# Side-chain swaps in a minibinder against a Streptomyces SseB domain protein

The site on this Streptomyces SseB N-terminal domain-containing protein poses a mixed chemical problem. Exposed strand edges offer backbone hydrogen bonds, while leucines, isoleucines and prolines lie beside charged loops. A binder has to cover the nonpolar surface without leaving polar groups buried and unpaired.

Target sequence: MCDDSIPKELFAAAAQDALRDLHQAPDDLAALDTLAACDILVPEPTELGTHDHPEEGGLTLPVIDDPPRLRAVPVFTSAERMGQALPDVVVSHQIQLGLLAANWPTDEDLALLIDPGHHDGVILTSRGVRALLAPPRT

Starting binder: MRFEFVYDGRKVVFYQPDKNSEPYVLIDGKPEPVPEEILDLIYARFNVPDYYKKNGKYKRIKQ

Predicted starting complex, target first:
């Protein structure tokens, strides 16, 4: 039951409630834990016809790279919010946000934008992604 | 213009009273030096279609 046979909206309400809670209390640890437990949509690159082979355990992240300082990855809690922000993108990968954060790159400062374009959207620096969303596993 | 957003577990308030005023930021209610990347992130947050279409790149990560 965890396949792509079920649309992503099953997790959207919980994630969006968590974003709303974070706007009320930005350091709300329970909201951060809820958000990390939710699946998130990572838009596929617009040139996906030439997409690499993801079977090697990797995920290709779309990066907004606005020289000289900005590198950021947009992700979305729902297909609706993704479609509002990126109307030309129709394909996305679903991944648990905490898992994405646990594998966040450490070789550069890559920011994460959750639901950019929506008023409940949240911005995290590379340090914030690892510190606030990645589970502290031993 | 005035809006609030969450940034690394902190509330940031952006002010630009009009086009001819310098924008400034309060972080948790305190004036802070504004690194330009915060301005770039704010702009990207509100202009994602333009940034994605114009500046989109790719980063491979393992899972």
């Amino acid at each position: 039951m965890c396949d792509d046979s079920i649309p992503k909206e099953l997790f959207a309400a919980a994630a969006q409630d968590a974003l709303r809670d974070l706007h009320q209390a930005p350091d709300d640890l329970a909201a951060l834990d809820t958000l990390a437990a939710c699946d998130i949509l990572v838009p596929e690159p617009t040139e996906l016809g030439t997409h690499d082979h993801p079977e090697e355990g990797g995920l290709t992240l779309p990066v907004i790279d606005d020289p000289p300082r900005l590198r950021a990855v947009p992700v979305f809690t729902s297909a609706e919010r993704m479609g509002q922000a990126l109307p030309d993108v129709v394909v996305s990968h679903q991944i648990q946000l905490g898992l994405l954060a646990a594998n966040w790159p450490t070789d550069e400062d890559l920011a994460l934008l959750i639901d950019p374009g929506h008023h409940d959207g949240v911005i995290l620096t590379s340090r914030g992604v690892r510190a606030l969303l990645a589970p502290p596993r031993t | 213009m005035r809006f609030e957003f969450v940034y690394d577990g902190r509330k940031v308030v952006f002010y630009q009273p009009d086009k001819n005023s310098e924008p400034y930021v309060l972080i948790d209610g305190k004036p802070e030096p504004v690194p330009e990347e915060i301005l770039d992130l704010i702009y990207a947050r509100f202009n994602v279609p333009d940034y994605y279409k114009k500046n989109g790149k790719y980063k491979r990560i393992k899972q």

All structures and effects here are computed rather than measured, with outcomes drawn from comparing predicted interfaces.

In the starting model, the binder's first strand pairs with the target backbone at I123, and its fifth strand runs along target L59 to V63. Its two helices cover the surface around target I64, L70 and L86. Each variant is built on the reference, the best design so far, and compared with it.

## R45H + Q63L

The likely effect of R45H + Q63L is stronger predicted binding. In the first helix, H45 keeps arginine's backbone hydrogen bond with target G117 and settles against P116, giving up bonds to H118 and H119. At the binder's C-terminus, glutamine only grazed the surface, whereas leucine bonds through its backbone to target G57 and lies against G58, L59, I95 and N103. Covering that partly nonpolar patch may explain the gain, though neither swap is isolated. Both enter the reference.

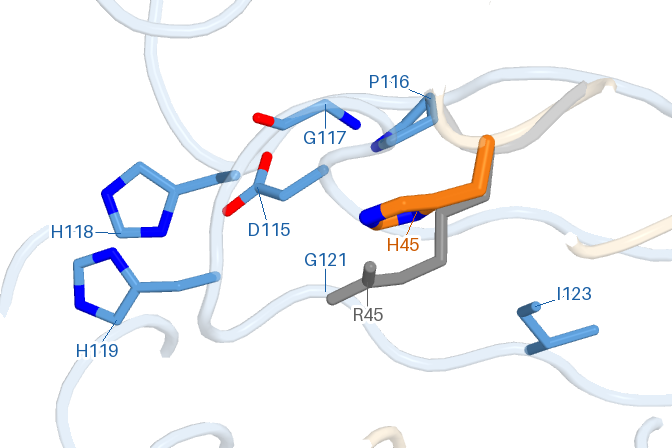
R45H near target P116, G117 and H118, with the old side chain gray, the new one orange and target residues blue. Each close-up shows one of several predicted models, with close polar atoms joined by dashes; the text goes by what most predictions agree on, which may be fewer bonds.

## N55H + R60Y

The N55H + R60Y variant's modelled grip is about as tight as before. H55, in the second helix, adds a backbone hydrogen bond with target D65. On the fifth strand, Y60 reaches beyond target G58 to P54, L59 and the E55 backbone. Binder H45 shifts, and Y51 leaves target D66. The added contacts bring no net benefit, and the reference stands.

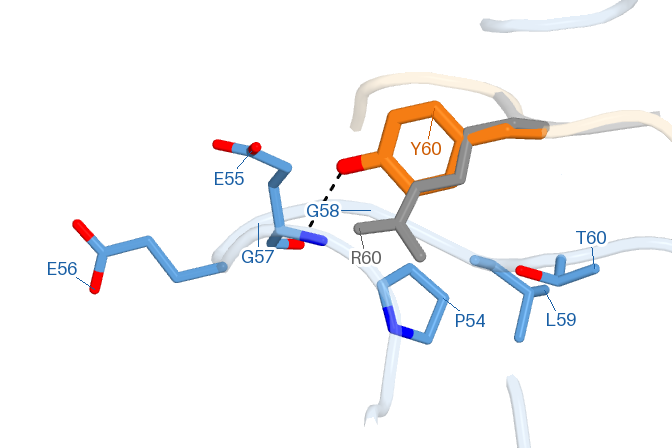
R60Y beside target P54, E55, G58 and L59.

## P31L + G56V

With P31L + G56V in place, the binder is predicted to bind better. Position 31, on the fourth strand, makes no lasting target contact as either residue. On the fifth strand, valine rests on target P62, where glycine had no steady partner. Valine also favors strand geometry, so packing and stiffening could both contribute, although P31L may act through the fold. Both swaps carry forward.

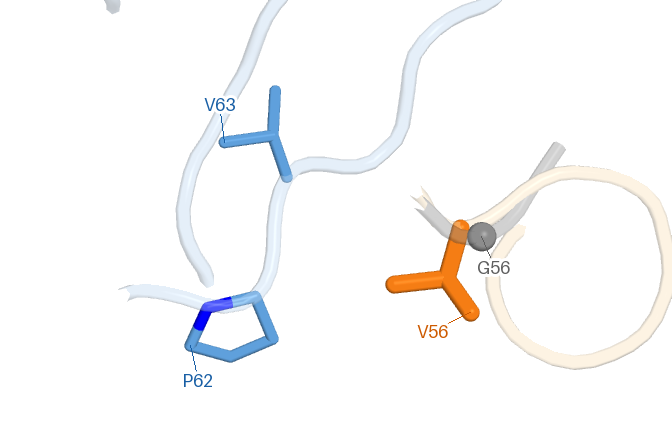
G56V beside target P62 and V63.

## Y52V + K62S

On this prediction, Y52V + K62S would weaken binding. From the second helix, Y52 spans target P62, P74, L86 and V89, while valine reaches only I64 and L86. Binder position 62, on the fifth strand, skims the target either way. Poorer filling of the nonpolar patch is the likelier cause, and the pair is dropped.

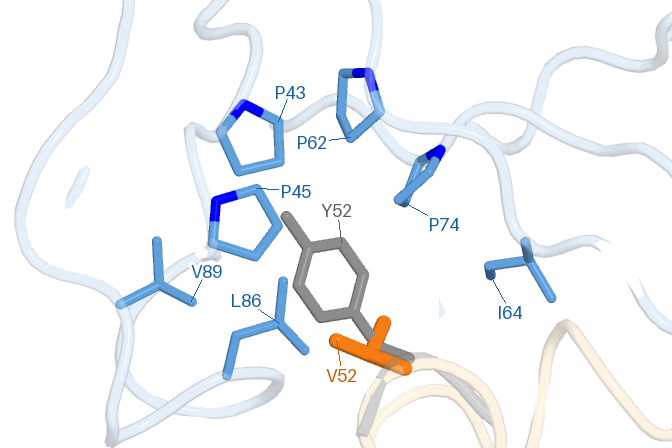
Y52V among target P62, I64, P74, L86 and V89.

## V6D

The expected effect of V6D is that binding gets weaker. This first-strand valine lies against target H23, P26 and V122. Aspartate preserves the backbone pairing with I123 but loses H23, as does binder K11. The cost probably comes from pressing a polar, charged group onto a largely nonpolar surface. Valine stays.

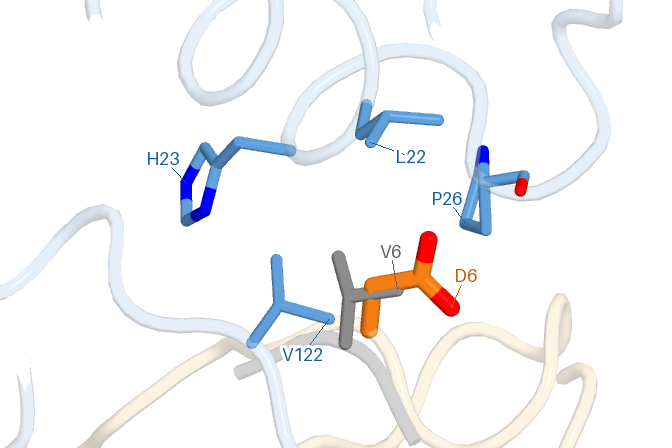
V6D facing target L22, H23, P26 and V122.

## Y52T + Y58W

The Y52T + Y58W variant's predicted grip is far looser than before. Threonine gives up all of Y52's nonpolar packing and merely brushes target D88. On the fifth strand, W58 keeps tyrosine's contacts with target P45, T60 and P62 and adds L48 and L61. Meanwhile, binder L41, A44 and Y51 each lose some packing, suggesting that the larger ring cannot make up for unseated helices. Neither swap is kept.

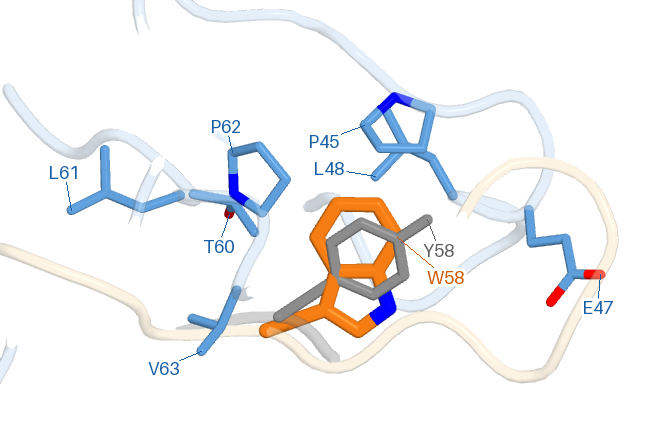
Y58W near target P45, L48, T60, L61 and P62.

## V13I

With V13I in place, the binder is expected to bind about the same. Neither side chain at this second-strand position consistently meets the target, so the extra carbon has little to cover. A salt bridge appears between binder E36 and target R69 without evident benefit. The reference is unchanged.

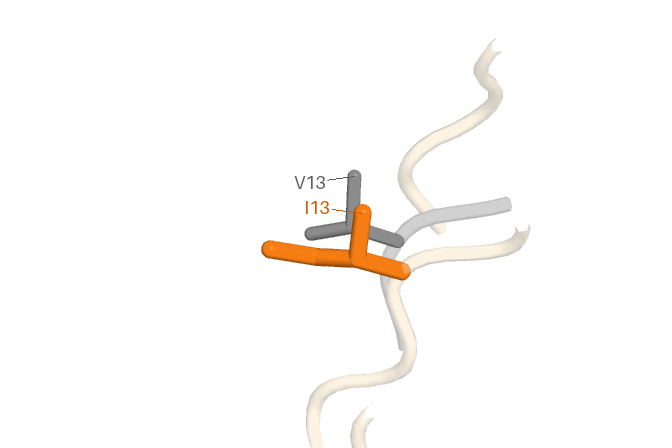
V13I, with no target residue near enough to draw.

## V6N + V56G

On this prediction, V6N + V56G would make binding far weaker. N6 hydrogen-bonds to the backbone of target L22 and P26 but, like aspartate, loses H23. Glycine removes the contact with target P62. The new polar bonds seem a poor exchange for nonpolar packing on both strands, though the loss cannot be divided between the swaps. Both valines remain.

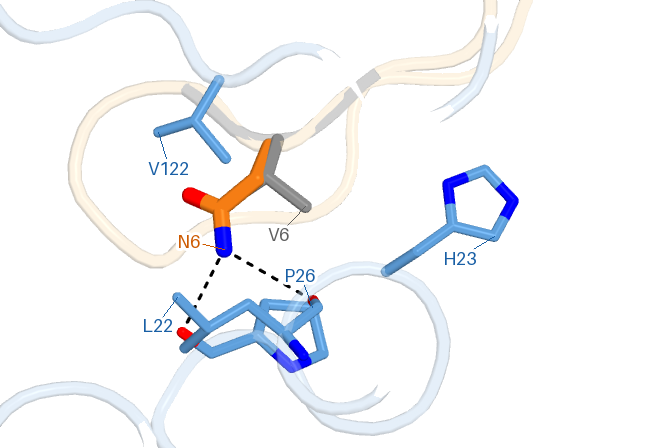
V6N beside target L22, H23, P26 and V122.

## V56W

The likely effect of V56W is weaker modelled binding. Tryptophan extends from target P62 to P45, V63, I64, P74 and L86, yet the binder's first helix loses contacts with target L70, A111 and G121. The bulky ring may crowd the patch that binder Y52 already occupies and disturb the helices. Valine is retained.

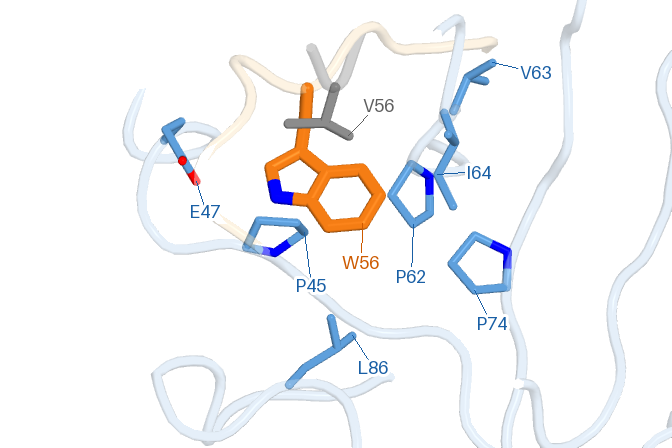
V56W among target P45, P62, I64, P74 and L86.

## Y58L

The Y58L variant's computed grip is about the same as before. Leucine stays on target T60 and trades P45 and P62 for L48. An aromatic ring appears dispensable here when another hydrophobic side chain takes its place. The reference keeps tyrosine.

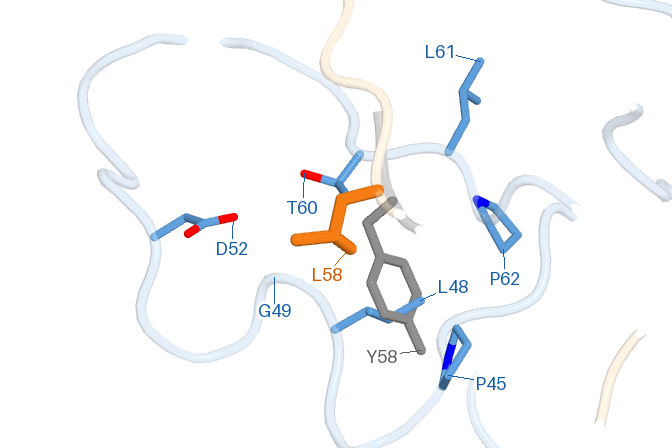
Y58L near target P45, L48, T60 and P62.

## V6D + K57N

With V6D + K57N in place, the binder is predicted to bind worse. This time D6 has no stable target contact, losing even the backbone bond with I123. On the fifth strand, N57 keeps lysine's backbone pairing with target V63 and hydrogen-bonds to D65 instead of lying against it. V6D was unfavorable alone and could account for the result. Both swaps are discarded.

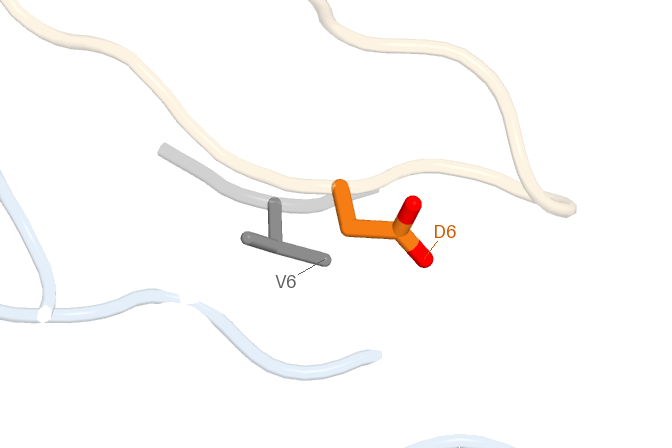
V6D, with the old binder overlaid on the new pose and no target residue close enough to draw.

## K62S

On this prediction, K62S would leave binding essentially unchanged. Lysine and serine both make only glancing contact with target G57, G58 and N103, so the side chain seems to matter little. This points to Y52V as the source of the earlier loss with Y52V + K62S. The reference stands.

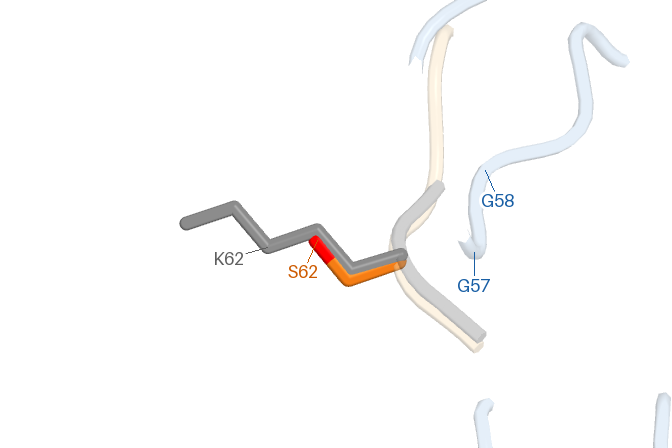
K62S near target G57 and G58.

## D8A + K59Q

The expected effect of D8A + K59Q is far weaker binding. D8, in the loop after the first strand, hydrogen-bonds with target I123 and T125. Alanine holds neither, and binder V6 also loses its backbone pairing. On the fifth strand, Q59 stays paired with target L61 and hydrogen-bonds to R71 and E108, but lysine's salt bridges to D107 and E108 are gone. Either disruption could be costly, and neither swap is kept.

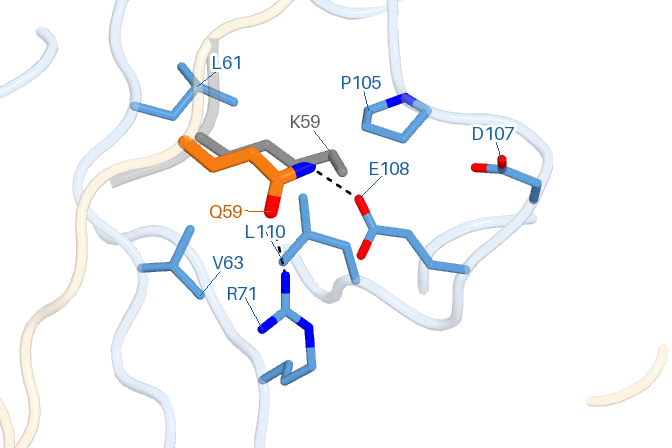
K59Q among target L61, R71, P105, D107 and E108.

## D8N + Y51G

The D8N + Y51G variant's modelled grip is looser than before. Asparagine preserves aspartate's hydrogen bonds with target I123 and T125. In the second helix, glycine removes a ring that covered target I64, D66 and L70, and the first helix also sheds some contacts. The missing tyrosine looks the likelier cause, but it is not tested alone. The pair is dropped.

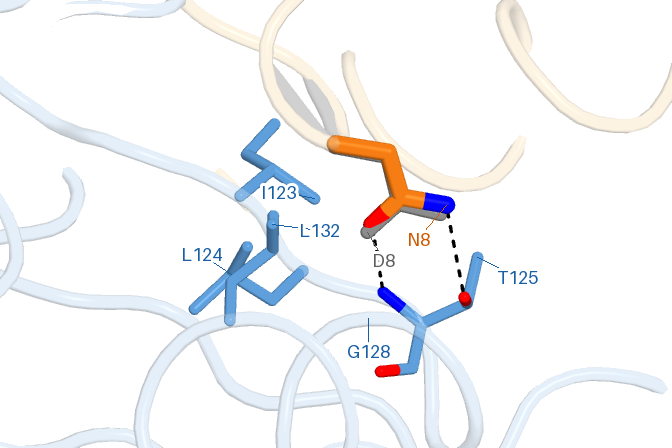
D8N beside target I123, L124 and T125.

## V6D + Y52L

With V6D + Y52L in place, predicted binding is far worse. The first strand appears to slip: D6 leaves valine's partners for a backbone hydrogen bond to target T125, and binder Y7 and D8 lose target I123. Of tyrosine's nonpolar patch, L52 retains only target L86. The drop exceeds that of V6D alone, suggesting that leucine is an inadequate substitute for the ring. The reference stays.

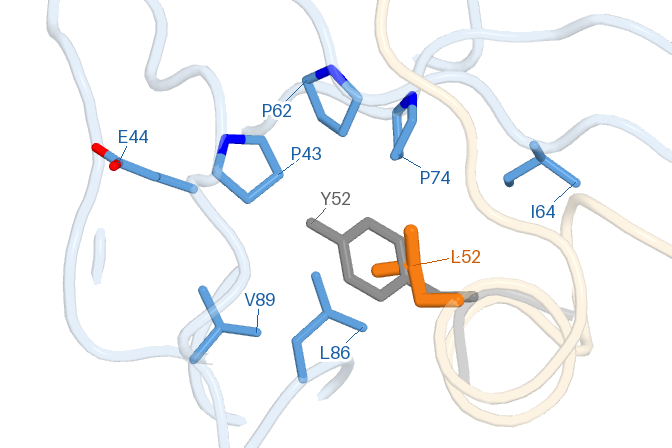
Y52L among target P62, P74, L86 and V89.

## F3R + D50E

On this prediction, F3R + D50E would strengthen binding. Position 3 lies on the first strand and position 50 in the second helix, and neither holds a target contact before or after. The contacts do not explain the gain. Glutamate favors helices more than aspartate does, but an effect through the fold is conjecture. Both swaps join the reference.

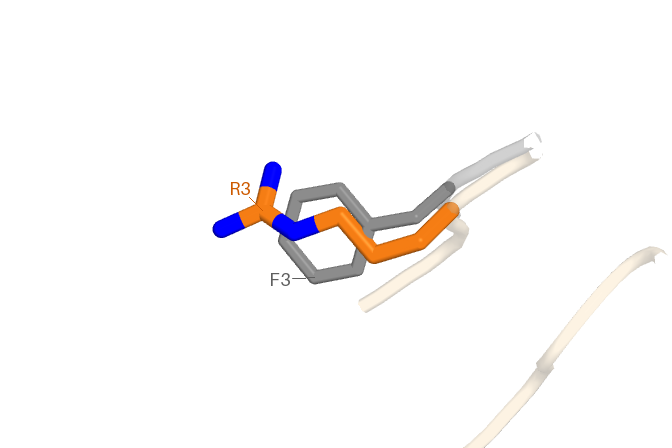
F3R, with no target residue within drawing distance.

## I38L

The likely effect of I38L is stronger predicted binding. This first-helix residue has no persistent target contact in either form, and elsewhere binder K57 loses its salt bridge to target D65. Again the contacts offer no explanation, although leucine may suit the helix or the binder's core better than β-branched isoleucine. The swap carries forward.

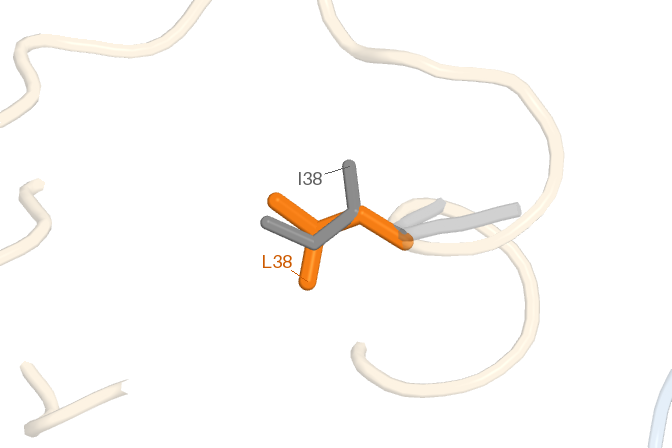
I38L, with no target residue near enough to show.

## R60T + K62L

The R60T + K62L variant's computed grip is hardly tighter or looser than before. Threonine keeps arginine's contact with target G58 and hydrogen bond to target T60, while losing L59. Leucine at binder position 62 still only skims the surface. Both positions appear tolerant, and the reference is unchanged.

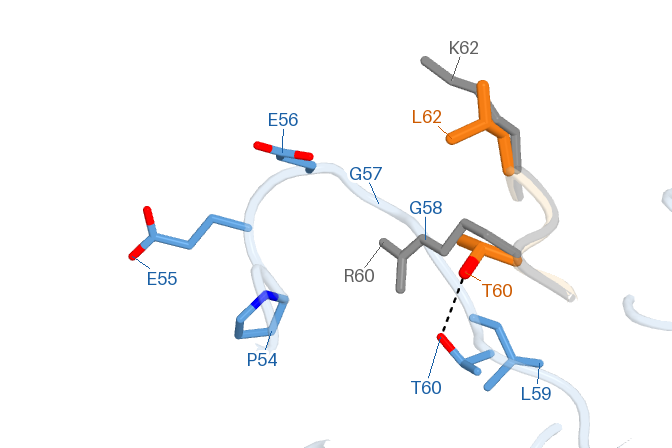
R60T + K62L alongside target P54 through T60.

## V56G + L63Q

With V56G + L63Q in place, the binder is expected to bind worse. Both swaps restore starting residues. Glycine leaves target P62, while glutamine loses the backbone bond to target G57 and the packing with G58, L59 and I95, keeping only N103. Binder K59 also loses its salt bridge to target D107. The result fits nonpolar side chains securing both ends of the fifth strand, without separating their shares. Neither reversal is kept.

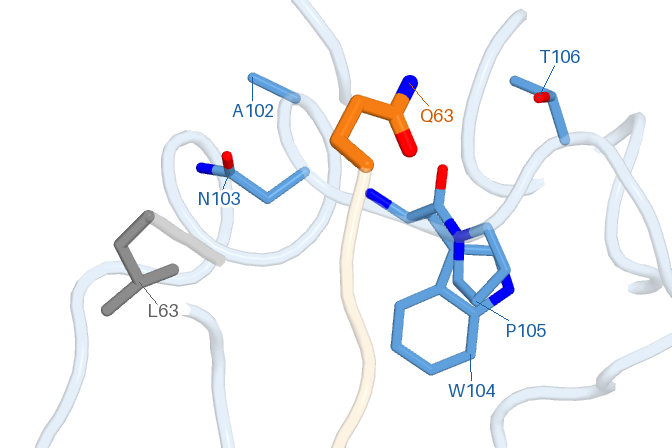
L63Q near target A102, N103 and P105, with the old binder overlaid on the new pose.

## The final design

The best design carries F3R + P31L + I38L + R45H + D50E + G56V + Q63L. It is predicted to bind far better than the start, and its interface is modelled with confidence.

Final sequence: MRREFVYDGRKVVFYQPDKNSEPYVLIDGKLEPVPEELLDLIYAHFNVPEYYKKNVKYKRIKL

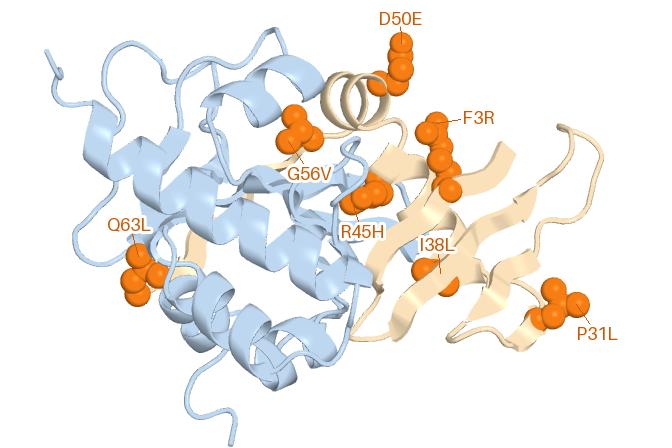
The final complex, with the target pale blue, the binder pale orange and side chains that differ from the start as orange spheres.

## What this target wants from a binder

The predictions favor backbone pairing along both target strand edges, supported by well-sized side chains. At target I123, they favor a small hydrophobic residue at binder position 6, where aspartate and asparagine appear only in poorer variants. Position 8 probably needs a hydrogen-bonding side chain for target T125.

Along the other edge, they favor valine at binder position 56 against target P62, lysine at 59 beside target D107 and E108, and leucine at 63 over target L59 and I95. Much of this evidence comes from paired swaps. Binder positions 58, 60 and 62 allow more freedom.

Between the edges, the models favor tyrosines at binder positions 51 and 52 to cover broad nonpolar surfaces, while H45 holds a backbone bond to target G117. Positions away from the interface also deserve attention, as I38L shows. The predictions argue against shrinking those tyrosines, making position 6 polar, or giving position 56 either no side chain or a very large one. Added contacts are of little use if the rest of the binder shifts to make room for them.